# Minibinder swaps against a bacterial GIY-YIG domain-containing protein

The target was a GIY-YIG domain-containing protein from bacteria.

Target sequence: MENWTLTWTKLTPLEKKSVEALPNDLPGVYRLSYKAEDGNYYVFYVGKAEDINVRLSQHLSPNEDNVCIKNYISTKSCFFRYAKITESYIRDAAEKQMYKQHEPTCNDKEPDGRDDVKVNLT

Starting binder sequence: QNLDITPEEAARMSIDELRVHRRMVRERMDELRQTNPKAPAAQAELARDKQALRVIQAAIDRAKEAQKQ

Structure prediction before any mutation:
């Protein structure tokens, strides 16, 4: 079994200004969350990308195809965190494990990923 | 409004229908968290929603296993 530890960024408001400030060529995984009335943050989407800047920009775009994401961004106070992951197969495993851990509302399908690659999501 | 589901009802649904129902349940849970999650009525509804999710996921898993045949 392979084991990997990720370095997560701090919670950042999911808004155009913050996303535009991200580096280019940023492969990795990310989580979208909303802040609830109880003060807690709940993850509603997990994803992977070759370029996280581009992917998060797409989520904020009027052309976002995922209606669930579009609705949550328009009606809730949303935030993101990401972790850089250079290797595609590690991104796949991380996305699957984040899906299992968070049961995110806006991910309709379980991602594919290797079960022999363990990623520390904390 | 009523998102409760029995194992028998879930068994009659396609994987695509189950995924839609699962999202509806998860959305309701998010809405409850967003408004007044500590109210007893909200906690009771969250508990019913968690049960519904267990039933739905079991049905999805069963249907996916059958597709491998």
């Amino acid at each position: 079994m392979e084991n990997w530890t990720l370095t997560w960024t701090k919670l950042t408001p999911l808004e155009k200004k913050s996303v535009e400030a991200l580096p280019n060529d940023l492969p990795g995984v990310y989580r979208l969350s909303y802040k609830a009335e109880d003060g807690n943050y709940y993850v509603f989407y997990v994803g992977k990308a070759e370029d996280i800047n581009v992917r998060l920009s797409q989520h904020l775009s009027p052309n976002e195809d995922n209606v669930c994401i579009k609705n949550y961004i328009s009606t809730k106070s949303c935030f993101f965190r990401y972790a850089k992951i250079t290797e595609s197969y590690i991104r796949d495993a991380a996305e699957k494990q984040m899906y299992k851990q968070h049961e995110p509302t806006c991910n309709d399908k379980e991602p594919d990923g290797r079960d022999d690659v363990k990623v520390n999501l904390t | 409004q009523n998102l409760d589901i029995t194992p028998e009802e879930a068994a009659r649904m396609s994987i695509d229908e189950l995924r839609v129902h699962r999202r509806m349940v998860r959305e309701r849970m998010d809405e409850l968290r967003q408004t007044n999650p500590k109210a007893p009525a909200a906690q009771a509804e969250l508990a019913r929603d968690k049960q519904a999710l267990r039933v739905i996921q079991a049905a999805i898993d069963r249907a996916k296993e059958a597709q491998k045949q």

All structures and changes in binding described here were predicted by computation, not measured in experiments.

## R23S

R23S, in the binder's second helix, was predicted to bind far more weakly than the starting design, the first reference. Arg23 had formed a salt bridge with Asp108 in a target loop, which a short, neutral serine could not reproduce. The candidate could not be placed reliably on the target, so its contacts were unknown.

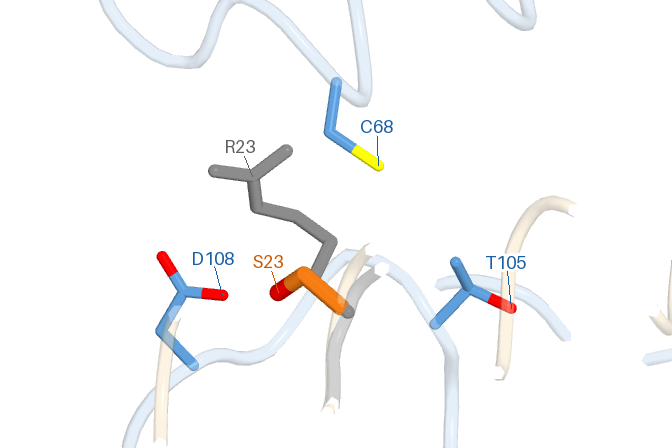
R23S laid onto the earlier design's pose, with the old side chain in gray, the new one in orange and target Cys68, Thr105 and Asp108 in blue. Each close-up shows one of several predicted models, with close polar atoms joined by dashes; some don't hold up in repeat predictions, and the text doesn't count them.

## Q34M

Predicted affinity increased with Q34M, also in the second helix. Gln34 had rested against target Tyr34 and hydrogen-bonded to the backbone of neighboring Lys35. Methionine gave up that bond, kept the tyrosine contact and added packing against target Lys76. An aromatic ring and a lysine's hydrocarbon stem plausibly suited a nonpolar partner. This candidate became the reference.

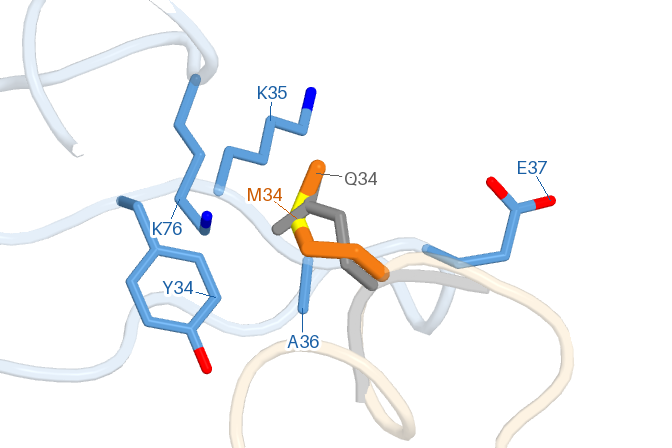
Q34M with target Tyr34, Lys35 and Lys76.

## R26H

R26H, midway along the second helix, sharply decreased predicted affinity. Arg26 had lain against target Glu103 and Thr105 and hydrogen-bonded to the Pro104 backbone. Histidine bonded instead to the Glu103 backbone and to Thr105, while binder Asp30 lost its own bond to Thr105 and binder Glu31 its salt bridge with target Lys76. The rigid ring may have disturbed these contacts, outweighing gains elsewhere.

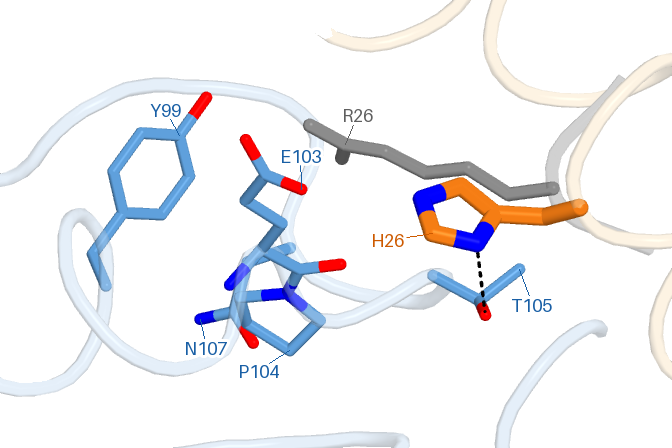
R26H with target Glu103, Pro104 and Thr105.

## R26Q on the Q34M background

With R26Q, predicted affinity was essentially unchanged. Glutamine still lay against target Thr105 and hydrogen-bonded to the backbone of Glu103 in place of Pro104, while binder Arg23 gained contacts with target Cys68 and Thr105. A flexible, neutral side chain apparently sufficed here. The reference kept Arg26.

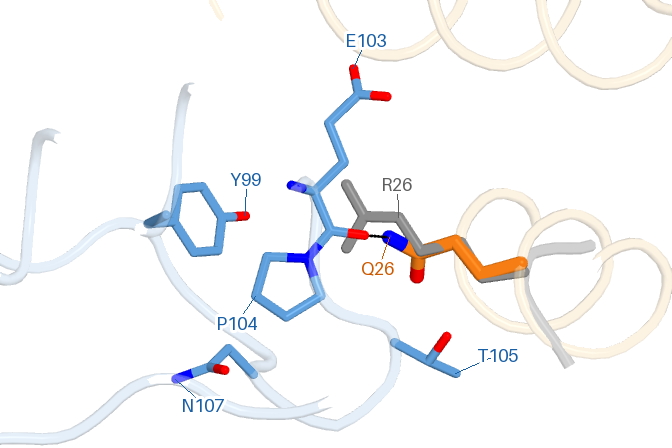
R26Q with target Glu103, Pro104 and Thr105.

## E31F

The second-helix swap E31F was predicted to bind about as tightly as the reference and was not kept. Glu31's salt bridge with target Lys76 disappeared, and phenylalanine found no lasting partner. Binder Arg19 and Arg22 gained salt bridges with target Glu110, so the lost pairing was either unimportant or compensated.

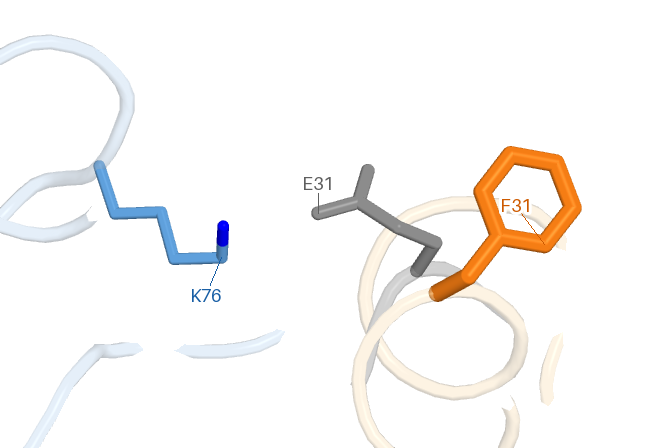
E31F with target Lys76.

## R26K

R26K likewise left predicted affinity about level and was set aside. Like glutamine, lysine touched target Thr105 and moved the hydrogen bond from the backbone of Pro104 to that of Glu103. The similar results suggested that charge mattered little at this position.

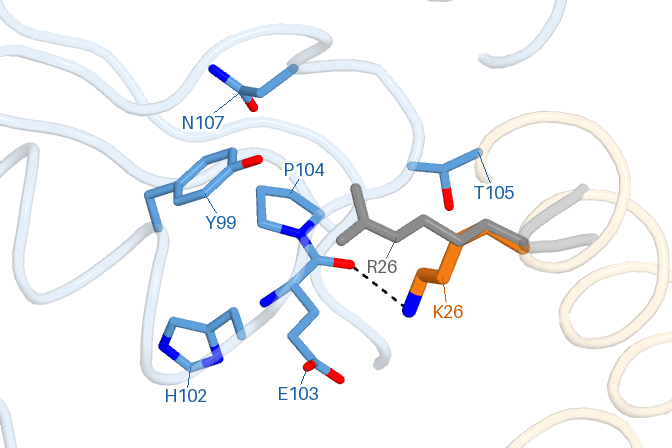
R26K with target Glu103, Pro104 and Thr105.

## Q57R

The candidate carrying Q57R, in the binder's third helix, was predicted to bind more tightly. Gln57 had made no persistent contact, whereas the longer, positive arginine formed a salt bridge with target Glu103. Binder Arg22 also left target Tyr99 and the Asp108 backbone to hydrogen-bond with the backbones of Glu103, Pro104 and Asn107. Both the charge pair and this rearrangement may have helped. Q34M/Q57R became the reference.

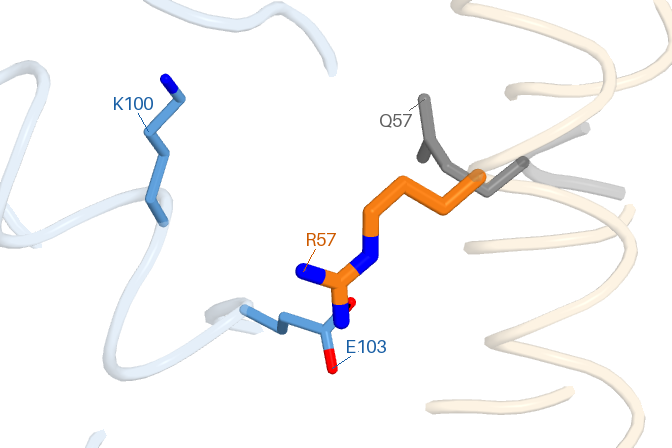
Q57R with target Lys100 and Glu103.

## R19Q

Predicted affinity decreased with R19Q, early in the second helix. Arg19 had lain against target Lys109 despite their like charges. Glutamine exchanged that contact for a hydrogen bond to the target's Asp108 backbone, which apparently did not make up for arginine's packing.

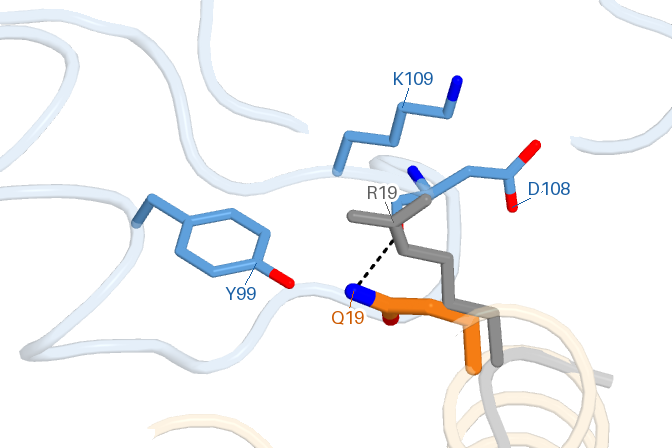
R19Q with target Asp108 and Lys109.

## L53F

L53F, in the third helix, was predicted to bind much more weakly. Leu53 had only grazed target Glu103. Phenylalanine pressed against Thr105, and the binder shifted on the target: binder Arg19 left Lys109, and binder Arg22 lost its backbone bonds to Glu103 and Pro104. Both arginines paired with target Asp108 instead. The ring was probably too bulky for the original arrangement.

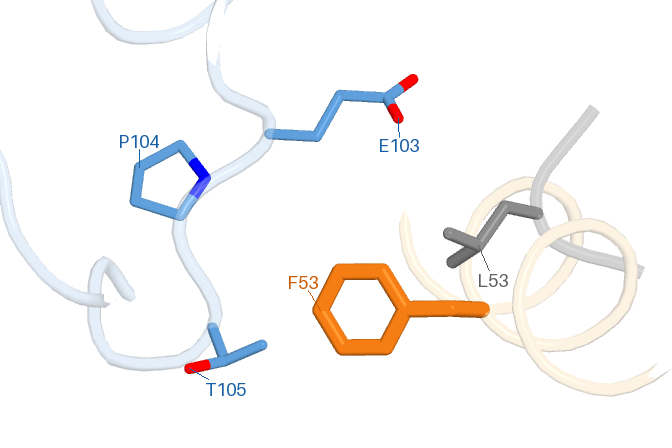
L53F with target Glu103, Pro104 and Thr105.

## R26L

Predicted affinity held roughly steady with R26L. In this reference, Arg26 hydrogen-bonded to the target's Glu103 backbone and lay against Thr105. Leucine kept only the packing, and binder Arg22 also lost its bond to Glu103, while binder Leu53 settled against that residue. Nonpolar contact thus seemed sufficient at position 26, although the swap was not adopted.

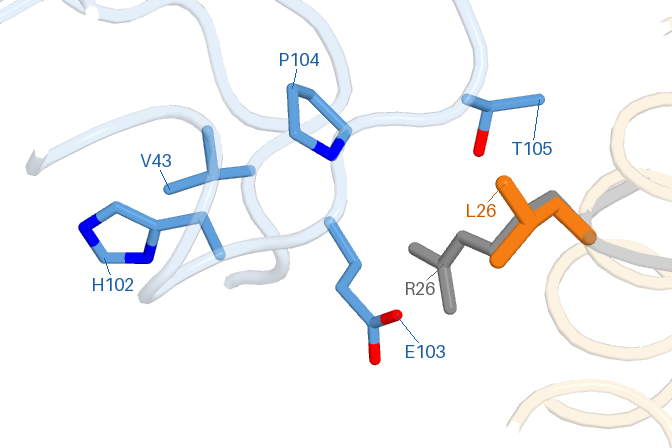
R26L with target Glu103, Pro104 and Thr105.

## R26Q on the Q34M/Q57R background

In the presence of Arg57, R26Q was predicted to bind more weakly than the reference. Glutamine preserved Arg26's contacts with target Glu103 and Thr105, so these did not explain the decrease. Binder Arg22, however, reverted to target Tyr99 and Asp108, possibly undoing part of the benefit of Q57R. A swap that had been neutral on one background was not neutral on another.

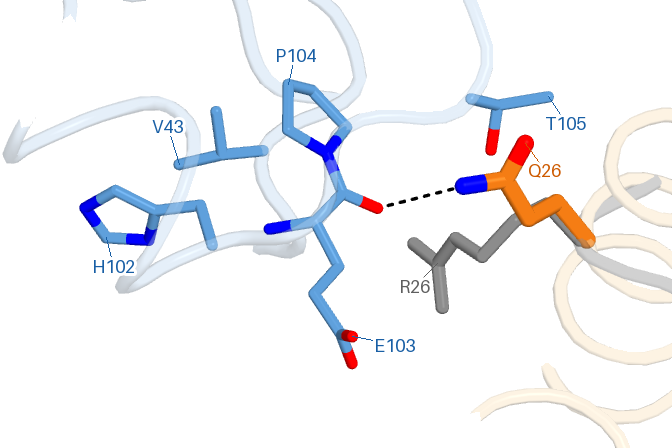
R26Q with target Glu103, Pro104 and Thr105.

## R23Q

R23Q decreased predicted affinity. In the reference, Arg23 packed against target Cys68 and Thr105, hydrogen-bonded to the Thr105 backbone and paired with Asp108. Glutamine merely brushed Cys68 and Thr105, and binder Arg22 again reverted to its earlier partners. Together with R23S, this suggested a need for arginine's reach and positive charge.

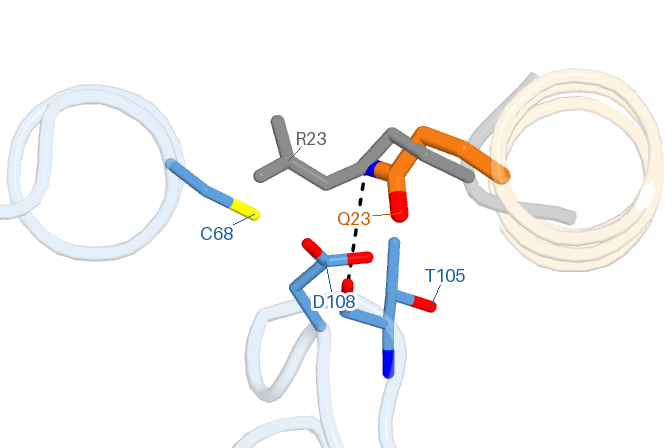
R23Q with target Cys68, Thr105 and Asp108.

## R22M

A large decrease in predicted affinity followed R22M, in the second helix. Arg22 had hydrogen-bonded to the target backbone at Glu103, Pro104 and Asn107, whereas methionine made only glancing contact with Tyr99. Methionine is long but cannot donate side-chain hydrogen bonds, which was probably what this stretch of loop required.

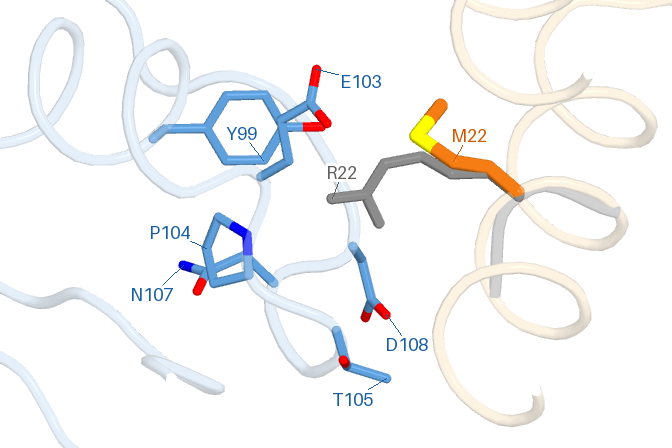
R22M with target Tyr99, Glu103, Pro104 and Asn107.

## E27V

E27V made no appreciable difference to predicted affinity and was not carried forward. At this second-helix position, glutamate and valine both only skimmed target Tyr72 and Thr105. Neither side chain appeared to contribute much.

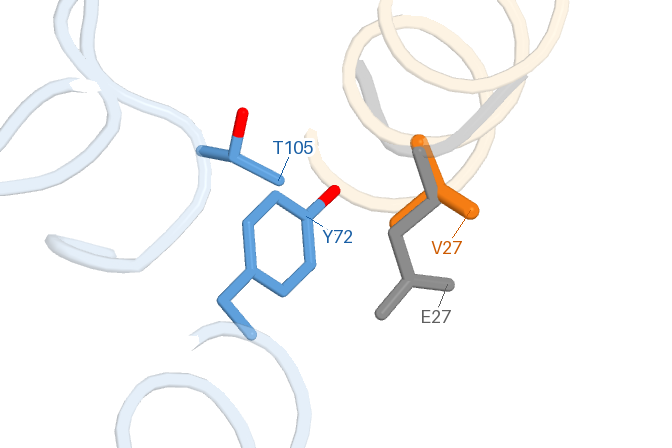
E27V with target Tyr72 and Thr105.

## D30S

The D30S candidate was predicted to bind far more weakly. From the second helix, Asp30 had hydrogen-bonded to target Tyr34, Tyr72 and Thr105 and nestled against both tyrosines. Serine kept the tyrosine bonds but lost the Thr105 bond and the Tyr34 packing, and binder Arg22 fell back to its earlier partners. A small hydroxyl apparently could not bridge the site as the carboxylate had.

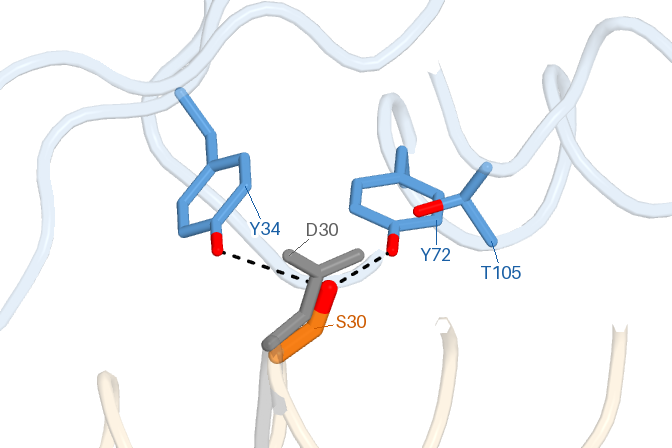
D30S with target Tyr34, Tyr72 and Thr105.

## R57E

Reversing the charge with R57E decreased predicted affinity. The salt bridge to target Glu103 vanished, glutamate made only slight contact with Tyr99, and binder Arg22 returned to target Tyr99 and Asp108. This fitted a preference for positive charge opposite Glu103.

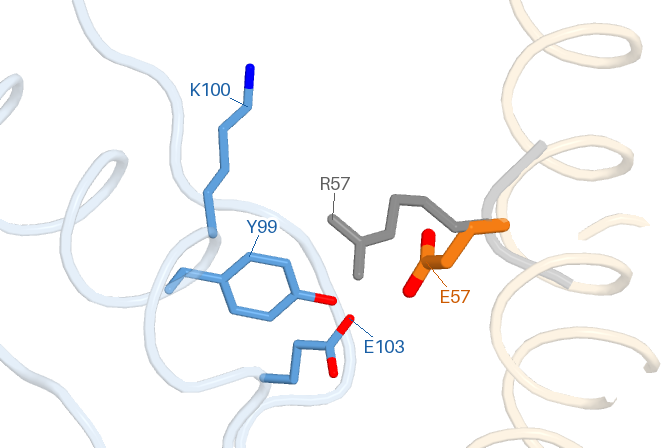
R57E with target Tyr99 and Glu103.

## L53Y

Predicted affinity decreased steeply with L53Y. Tyrosine lay against target Glu103, which leucine had scarcely reached, but binder Arg22 lost its bond to that residue's backbone and binder Arg23 lost its hold on target Thr105. As with phenylalanine, an aromatic ring seemed to make its own contact at the expense of more useful ones.

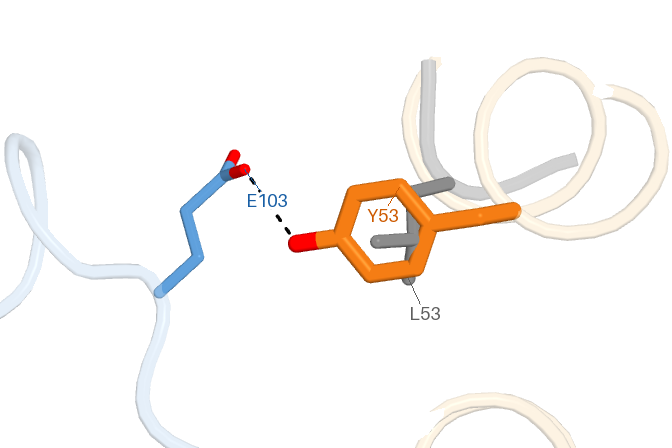
L53Y with target Glu103.

## R19K

R19K was predicted to bind much more weakly, although it conserved the charge. Lysine lost Arg19's packing against target Lys109 and only grazed Asp108, while binder Arg22 lost its backbone bonds to Glu103, Pro104 and Asn107. Since glutamine had also been unfavorable, arginine's length and flat guanidinium group probably mattered more than charge alone.

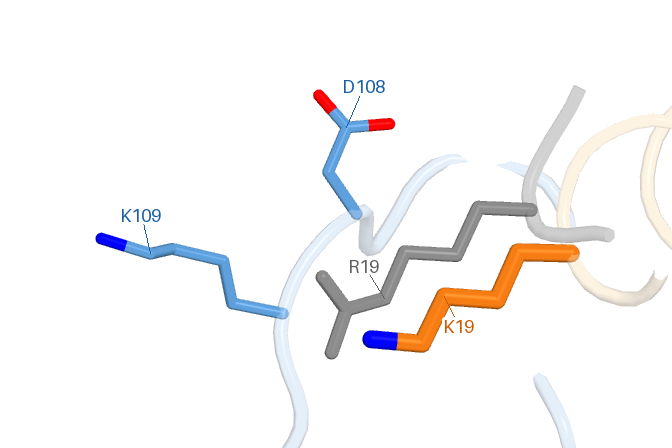
R19K with target Asp108 and Lys109.

## D30N

With D30N, predicted affinity decreased greatly. No dependable bound structure emerged, so the fate of Asp30's bonds to target Tyr34, Tyr72 and Thr105 was unknown. Asparagine is similar in size but neutral, with a hydrogen-bond donor replacing an acceptor oxygen. Alongside D30S, this suggested that the target's cluster of hydroxyls needed the carboxylate itself.

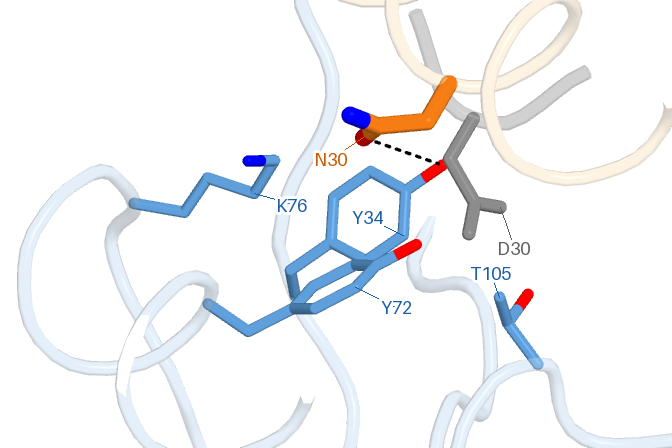
D30N with target Tyr34, Tyr72 and Thr105.

## The Q34M/Q57R design

The best design overall was Q34M/Q57R. It had a confidently modelled interface and was predicted to bind far more tightly than the starting design.

Final binder sequence: QNLDITPEEAARMSIDELRVHRRMVRERMDELRMTNPKAPAAQAELARDKQALRVIRAAIDRAKEAQKQ

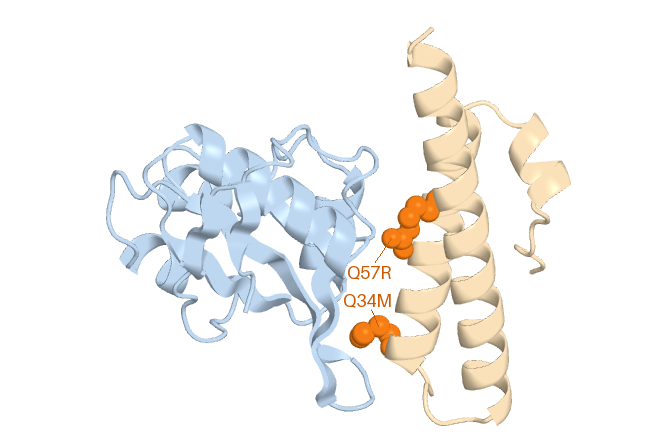
The whole final complex, with the target in pale blue, the binder in pale orange and the side chains changed by Q34M/Q57R as orange spheres.

## What the predictions favored

The predictions favored a binder that lined the target loop from Glu103 to Lys109 with arginines: Arg19 against Lys109, Arg22 bonded to the loop backbone, Arg23 paired with Asp108 and Arg57 paired with Glu103. Beside these, they favored a carboxylate at binder position 30 to link target Tyr34, Tyr72 and Thr105, and a flexible nonpolar side chain, methionine, at position 34 against target Tyr34 and Lys76.

Binder positions 27 and 31 each tolerated a nonpolar swap without gain. Position 26 accepted leucine or lysine on the backgrounds tested, but histidine was unfavorable, as was glutamine once Arg57 was present.

The predictions argued against aromatic rings at binder position 53, negative charge at 57, and replacing Arg19, Arg22, Arg23 or Asp30, where even the conservative R19K and D30N were costly. Many candidates with lower predicted affinity had also loosened Arg22's hold on the target loop, so a new contact was best judged together with its effect on the existing ones.